# Shaping a minibinder against RuvC

RuvC is an endonuclease that cuts Holliday junctions, the four-way DNA crossovers formed during recombination. The target here is the version from Caldicellulosiruptor saccharolyticus, and the site is a patch of helices and loops, mostly in the C-terminal part of the chain.

Target sequence: MRVLGIDPGIALTGYGIIESKNGSEFKVIDYGRIETSSSLKKSMRLLHLYTELCSIISLYQPDVVAIEELFFSKNSKTAITIGEARGVIILTCIQNNLSIYEYTPLQVKQSITGYGRADKTQIQKMVKSLLGLSEIPKPDDVADALAVAMCHILSSSSVLYQEDEV

The binder has 70 residues and meets the site with two helices.

Starting sequence: QRRIRRRFRRRRERAVFRFFELVALLFAAHGGPGNLDEEVRELIREAEENFIEEIRESRREERRELRRQQ

Predicted structure:
């Protein structure tokens, strides 16, 4: 299964592509970022994000997309712009017939470190170690995108563990 | 009260499975338990500490929820 993980933002969107056959091994295919200039109108920045994401999907042919769920703080301006970027990303995935899965920050932290309140450094060290990387990926948005992709792989292997009753 | 206790017990059970899963993943990534460098050993210690803290937090939250039902 090949997962495209995304950390959305209008100025900078992180992405990471991870492949796993059995949920117990990770292969990094690629990772990077999509940047948009603040000198562009928002509509053109969103179009650029869409265009670049389509290119990434075409090049890497992921099976699914994993994205971090919004956790709103009191900063409504940042939340609005992230929401606009997320809307573009979700639409792009639907147009490409990709299933998209959302994970809260607590779920990502819990899956990667075992604790939902783990600090960023712990998450980044685990990402580096589990993926066999020589360096912690930069910027943080790229590491976060890889983390959410790993979270999906670890969570989708729930077939290997009993589910809770409903 | 029975639903609350069951929910938090399951959360703790998942924490146990997650801890052992993370240790196993670190071993697989680095050639098994007998040949780990210090960086990986530190990550295992951190995972253990995180597991302990998750259990403690789960117990605190359970007690808080049970008091709200009273």
């Amino acid at each position: 299964m090949r997962v495209l993980g995304i950390d959305p933002g209008i100025a900078l969107t992180g992405y990471g592509i991870i492949e796993s056959k059995n949920g117990s091994e990770f292969k990094v295919i690629d990772y990077g970022r999509i940047e948009t200039s603040s000198s562009l109108k928002k509509s053109m920045r969103l179009l650029h994000l869409y265009t670049e994401l389509c290119s990434i999907i075409s090049l890497y042919q992921p099976d699914v997309v994993a994205i971090e769920e919004l956790f709103f703080s009191k900063n409504s301006k940042t939340a609005i712009t992230i929401g606009e970027a997320r809307g573009v990303i979700i639409l792009t995935c639907i147009q490409n017939n990709l299933s998209i899965y959302e994970y809260t920050p607590l779920q990502v932290k819990q899956s990667i470190t075992g604790y939902g309140r783990a600090d960023k450094t712990q998450i980044q060290k685990m990402v580096k170690s589990l993926l066999g990387l020589s360096e912690i990926p930069k910027p943080d948005d790229v590491a976060d995108a890889l983390a959410v992709a790993m979270c999906h792989i670890l969570s989708s292997s729930s077939v290997l563990y009993q589910e809770d009753e409903v | 009260q029975r639903r609350i206790r069951r929910r938090f017990r399951r959360r703790r059970e998942r924490a146990v499975f997650r801890f052992f899963e993370l240790v196993a993943l670190l071993f697989a990534a680095h050639g098994g338990p007998g040949n780990l460098d210090e960086e990986v050993r530190e990550l295992i210690r951190e995972a253990e500490e995180n597991f302990i803290e998750e259990i403690r937090e789960s117990r605190r939250e359970e007690r808080r929820e049970l008091r709200r039902q009273q």

All structures and outcomes here are computed, and none has been confirmed by experiment. Each design is made from the best one so far, the current lead, and compared with it.

## Around the tyrosine loop and the target's tail

With E53L in place, the binder is predicted to bind far better than the starting design. Position 53 sits on helix 2 and rests against the target's loop residue Y115 as either glutamate or leucine. Elsewhere, binder L25 gains a contact with target F26. A reasonable inference is that this spot beside the aromatic ring is better off without a negative charge. E53L is carried forward.

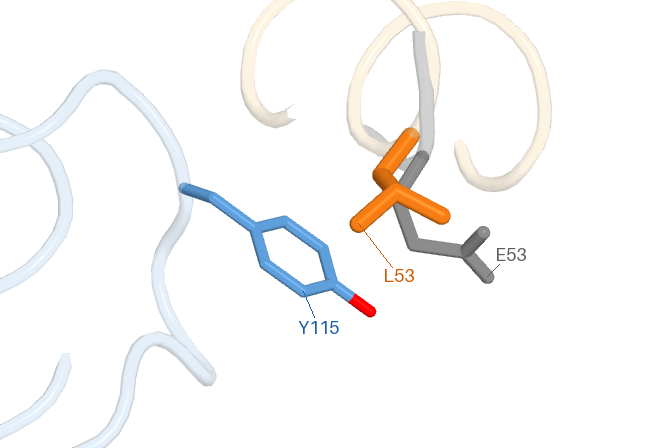
E53L beside target Y115, with the old side chain in gray, the new one in orange and the target in blue. Dashes in these pictures mark polar contacts in a single prediction; the text counts only contacts that most of the models share.

The pair E13K and E54G is predicted to underperform the current lead. On helix 1, position 13 only grazes target L160 either way. On helix 2, glycine gives up most of E54's light contact around the Y115 loop, and binder L25 loses target F26. Glycine tends to destabilize helices, which may contribute, but the changes cannot be judged separately. Neither is kept.

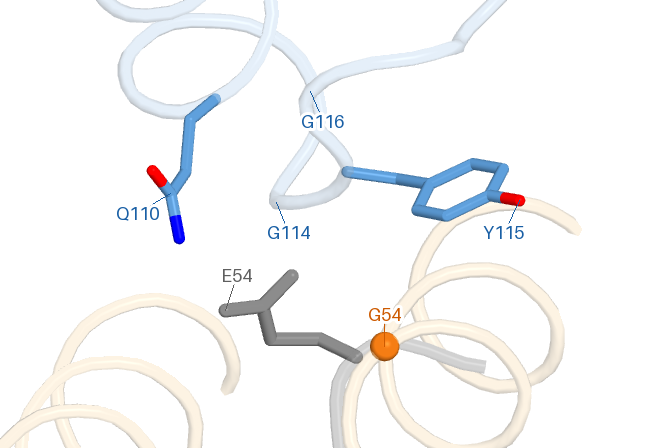
E54G with target Q110, G114, Y115 and G116.

Next to the current lead, the design with R10N and R18N is expected to bind worse. On helix 1, position 10 loses its slight touch on target D164, while position 18 trades packing against target S111 for a hydrogen bond to Q110. The pose shifts: binder R2 reaches target I100 and Y101, but binder R14 loses its salt bridge to D164. The new contacts apparently fail to repay the losses, and both arginines stay.

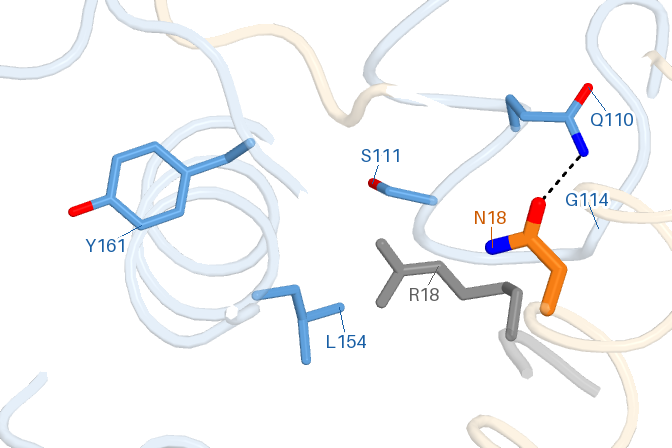
R18N with target Q110, S111, G114, L154 and Y161.

## Along helix 2 and across to helix 1

L43Y probably leaves the binder holding far less tightly, according to the prediction. Leucine at this helix 2 position lies against target K125 and M126. With tyrosine, the binder cannot be placed reliably, so there are no new contacts to interpret. The larger, polar-tipped ring may simply not fit. L43 stays.

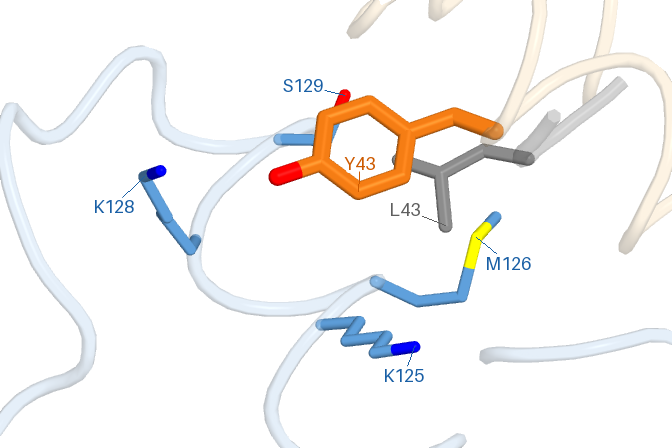
L43Y with target K125, M126, K128 and S129.

For E57D, the computed verdict is better. Glutamate at this position, late in helix 2, forms a salt bridge with target R117. Aspartate keeps that bridge while also packing against target Y115 and hydrogen bonding to it. The shorter side chain seems to put the same charge in a more useful place. This design becomes the current lead.

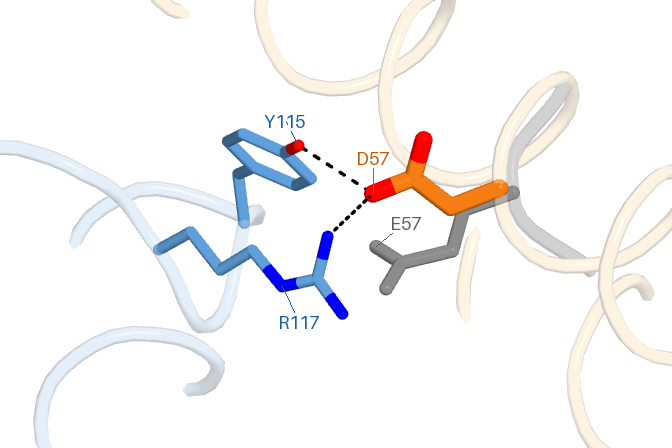
E57D with target Y115 and R117.

With L25A and A47L in place, the modelled binder plausibly binds better. On helix 1, alanine keeps contact with target S24 but lets go of F26. On helix 2, where A47 hardly reached target T113, leucine packs against both T113 and M126. Binder A28 also settles against target E25, and binder E46 hydrogen bonds to target Q122. Filling space beside the methionine is an appealing explanation, though neither change is tested alone. Both are carried forward.

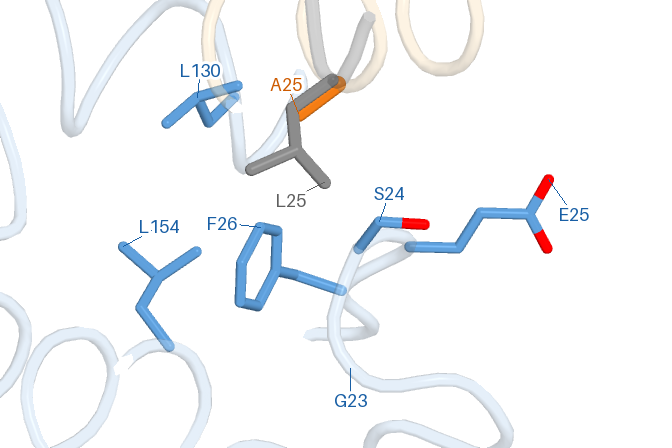
L25A with target residues including S24, E25, F26, L130 and L154.

## The polar rim

E39D is predicted to match the current lead. On helix 2, glutamate reaches target K128 to form a salt bridge, whereas the shorter aspartate finds no lasting partner. The bridge seems to be worth little, as is common for charge pairs exposed to water. The lead keeps E39.

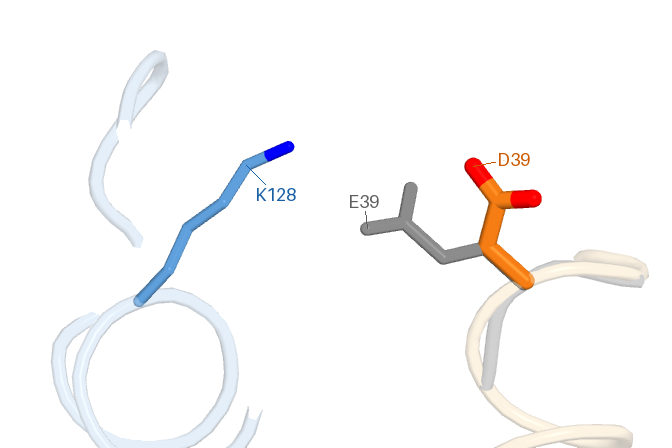
E39D with target K128.

Compared with the current lead, the E21R design is expected to bind about equally well. The helix 1 glutamate only brushes target S158. Arginine lies against target L154 and hydrogen bonds to the backbones of L154 and S157, as well as to the S157 side chain. These additions may only offset the cost of stripping water from a flexible, charged group. The change is not kept.

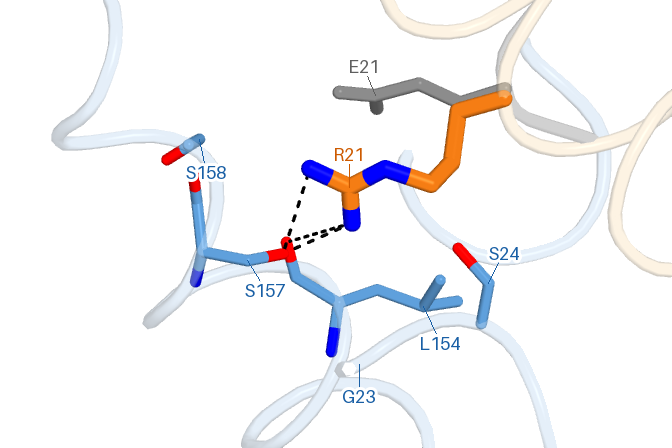
E21R with target G23, S24, L154, S157 and S158.

A28K probably leaves the modelled binder holding just as tightly. Lysine preserves this helix 1 position's contact with target E25 and adds a hydrogen bond to target S24, but makes no salt bridge with the glutamate. There appears to be room for a long side chain without any reward for it, and A28 stays.

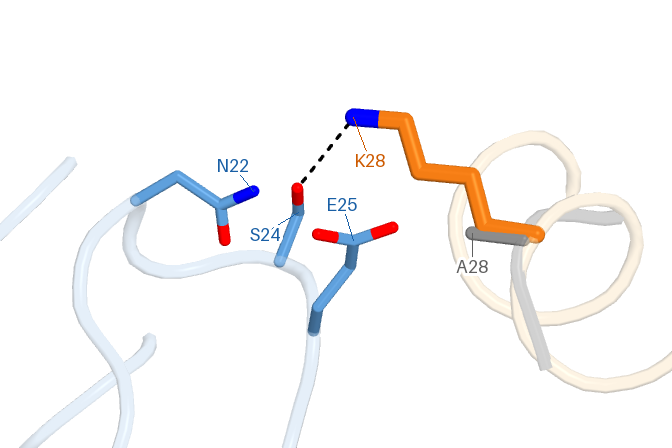
A28K with target N22, S24 and E25.

For R14Q with R56L, the prediction is no real difference. On helix 1, glutamine retains the packing against target L160 and Y161 and adds a hydrogen bond to the L160 backbone. On helix 2, position 56 loses a faint contact with target Y115. Binder R60 comes close to the like-charged target R117, and binder E46 loses its bond to target Q122. Small gains and losses may cancel, and the lead is unchanged.

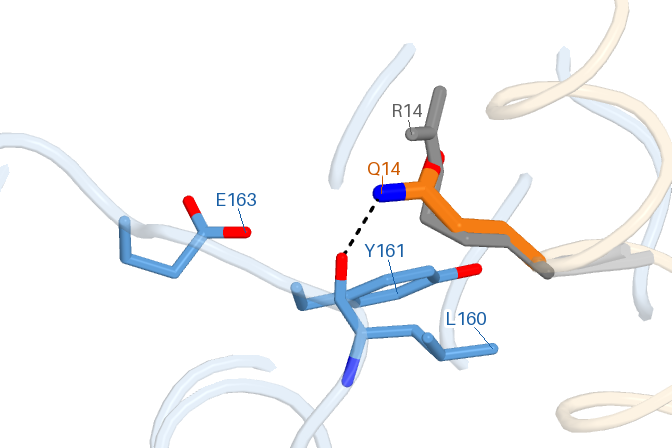
R14Q with target L160, Y161 and E163.

With E46D in place, predicted binding is about the same. Glutamate on helix 2 hydrogen bonds to target Q122 and forms a salt bridge with K125, while aspartate scarcely reaches Q122. As at binder position 39, convincing polar contacts seem to be dispensable. E46 remains.

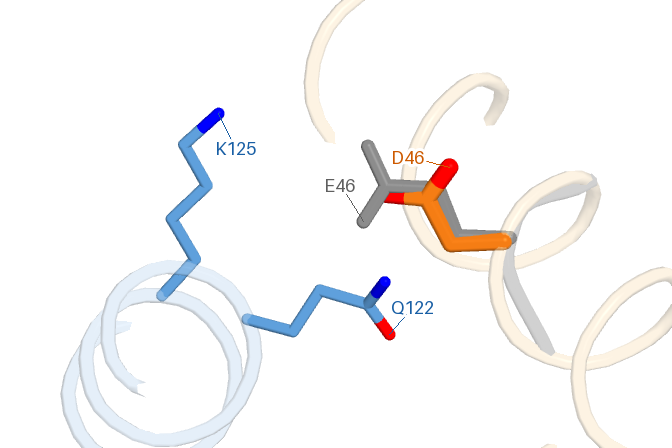
E46D with target Q122 and K125.

## The target-facing side of helix 1

Together, L26H and E54A are predicted to underperform the current lead by a wide margin. Histidine still sits against target M126 and L130, as leucine did, and adds a hydrogen bond to S129, but binder L22 loses its contact with M126. On helix 2, position 54 only skims the target's Y115 loop before and after. A polar ring may suit the hydrophobic patch poorly, although losing E54 could also matter. Neither change is kept.

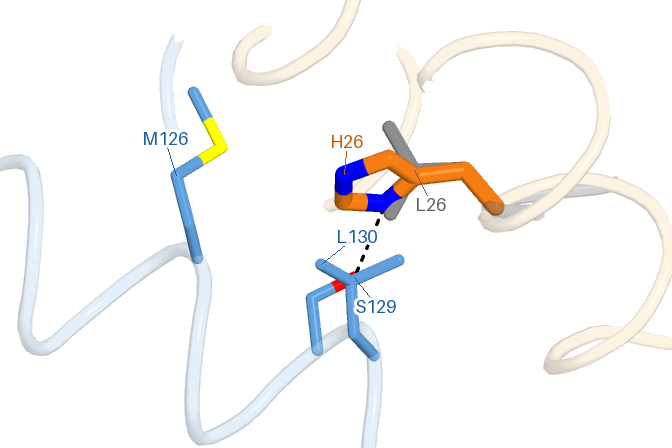
L26H with target M126, S129 and L130.

Next to the current lead, the L22N design is computed to bind worse. Leucine nestles against target I112, T113 and M126. Asparagine replaces that packing with hydrogen bonds to the backbones of target S111 and I112, and binder R18 loses contact with target L154. Since the side chains are similar in size, the result suggests that nonpolar character matters here. L22 stays.

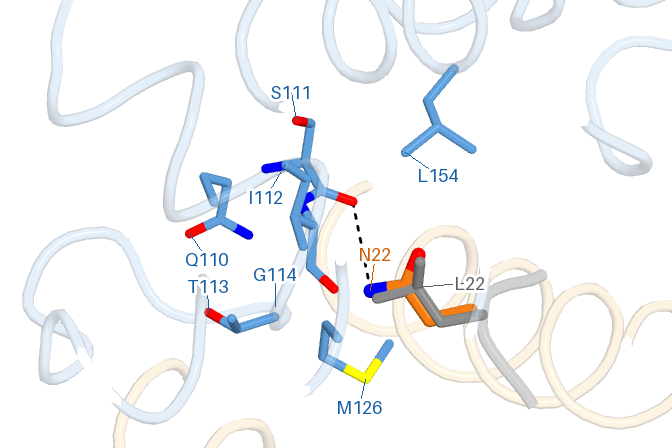
L22N with target residues including S111, I112, T113 and M126.

R18Y is expected to leave the binder holding about as tightly. Tyrosine keeps arginine's contacts with target S111 and L154, adds packing against Q110 and hydrogen bonds to S155. Binder E54 also engages target Y115 and G116 more closely, while binder E46 loses its bond to target Q122. The contacts do not explain why this fuller interface brings no gain. The lead keeps R18.

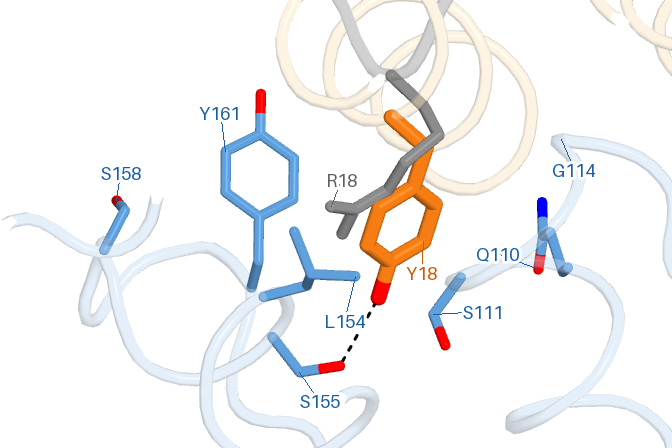
R18Y with target residues including Q110, S111, L154 and S155.

## The central patch and its borders

For E46T, the computed verdict is no real change. Threonine rests against target Q122, giving up glutamate's hydrogen bond to it and the salt bridge to target K125. Together with E46D, this suggests that the helix 2 position needs neither glutamate's reach nor its charge. The lead stays as it is.

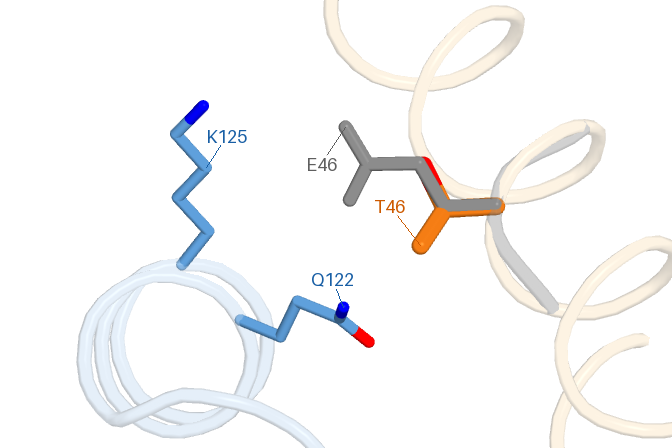
E46T with target Q122 and K125.

With V40H and L43Q in place, the binder is predicted to bind far worse. In the current lead's helix 2, V40 lightly touches target S129 and L43 lies against K125 and M126. The new design has no dependable bound arrangement. This echoes L43Y and fits a need for leucine's nonpolar shape, but V40H may share the blame. Both changes are dropped.

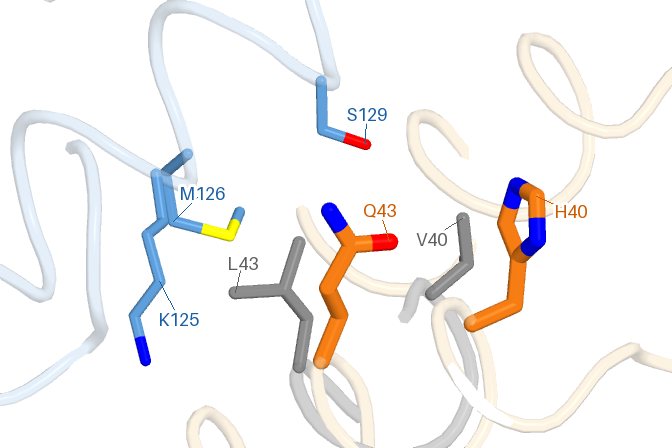
L43Q and V40H laid onto the earlier design's pose, with target K125, M126 and S129.

F17E matches the current lead in the prediction. Phenylalanine on helix 1 leans against target L160, and glutamate does the same. Its short carbon stretch may supply all the contact needed near the target's tail, making a ring optional. F17 is retained.

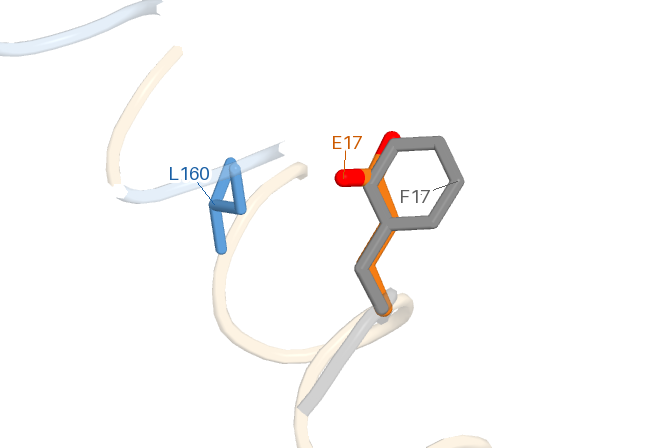
F17E with target L160.

Against the current lead, the design with R18K and L22S is expected to bind far worse. On helix 1, lysine stays against target S111 and hydrogen bonds to its backbone, but loses L154. Serine hardly reaches target I112, abandoning leucine's packing there and on T113 and M126. The loss agrees with L22N, though the part played by R18K is unknown. Neither change is kept.

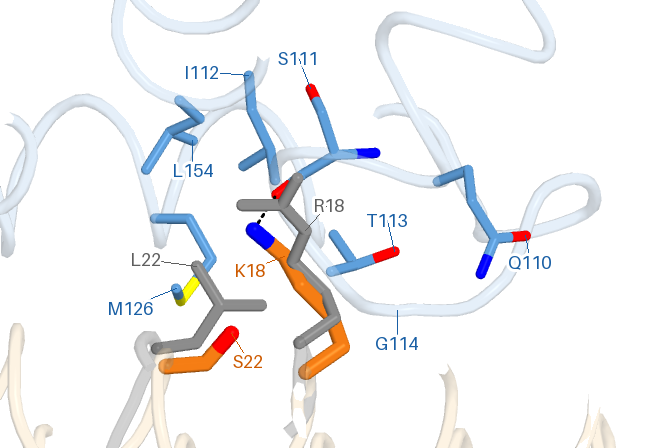
R18K and L22S with target residues including S111, I112, T113, M126 and L154.

L53R probably leaves predicted binding just as tight. Arginine on helix 2 lies against target Y115, as leucine and the original glutamate do. Since leucine and arginine fare alike, the earlier gain plausibly comes from removing glutamate more than from any special fit of leucine. L53 stays.

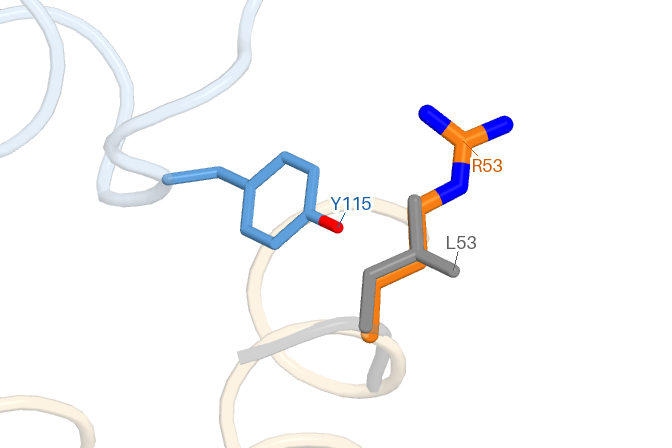
L53R with target Y115.

## What this RuvC surface wants

The best design carries L25A, A47L, E53L and E57D. It is predicted to bind far better than the start, with a confidently modelled interface.

Final sequence: QRRIRRRFRRRRERAVFRFFELVAALFAAHGGPGNLDEEVRELIRELEENFILEIRDSRREERRELRRQQ

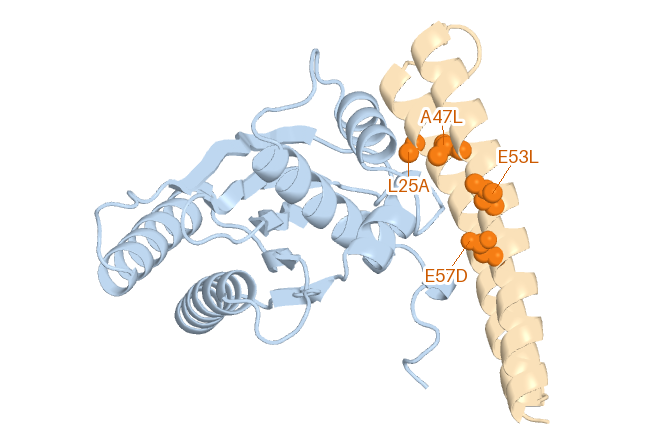
The final complex, with the target in pale blue, the binder in pale orange and side chains that differ from the start as orange spheres.

The predictions favor a nonpolar center, with binder leucines 22, 26, 43 and 47 gathered around target M126 and reaching I112, T113, K125 and L130. The evidence is most direct for binder positions 22 and 43, since 26 and 47 change only in pairs, the latter alongside a small alanine at 25.

At target Y115, they favor leucine or arginine over glutamate at binder position 53, and aspartate over glutamate at 57. In the final model, D57 holds Y115, although its salt bridge to target R117 no longer appears. Binder H30 and N50 hydrogen bond to target S129 and the T113 backbone respectively, but their importance is untested.

The rim is more forgiving: binder positions 14, 17, 21, 28, 39, 46 and 56 accept the replacements tried, and 18 accepts tyrosine, all without a predicted gain. Position 54 deserves caution, because both paired designs that replace its glutamate fare worse. Above all, the predictions argue against putting polar side chains in place of the central leucines, even when the exchange offers new hydrogen bonds.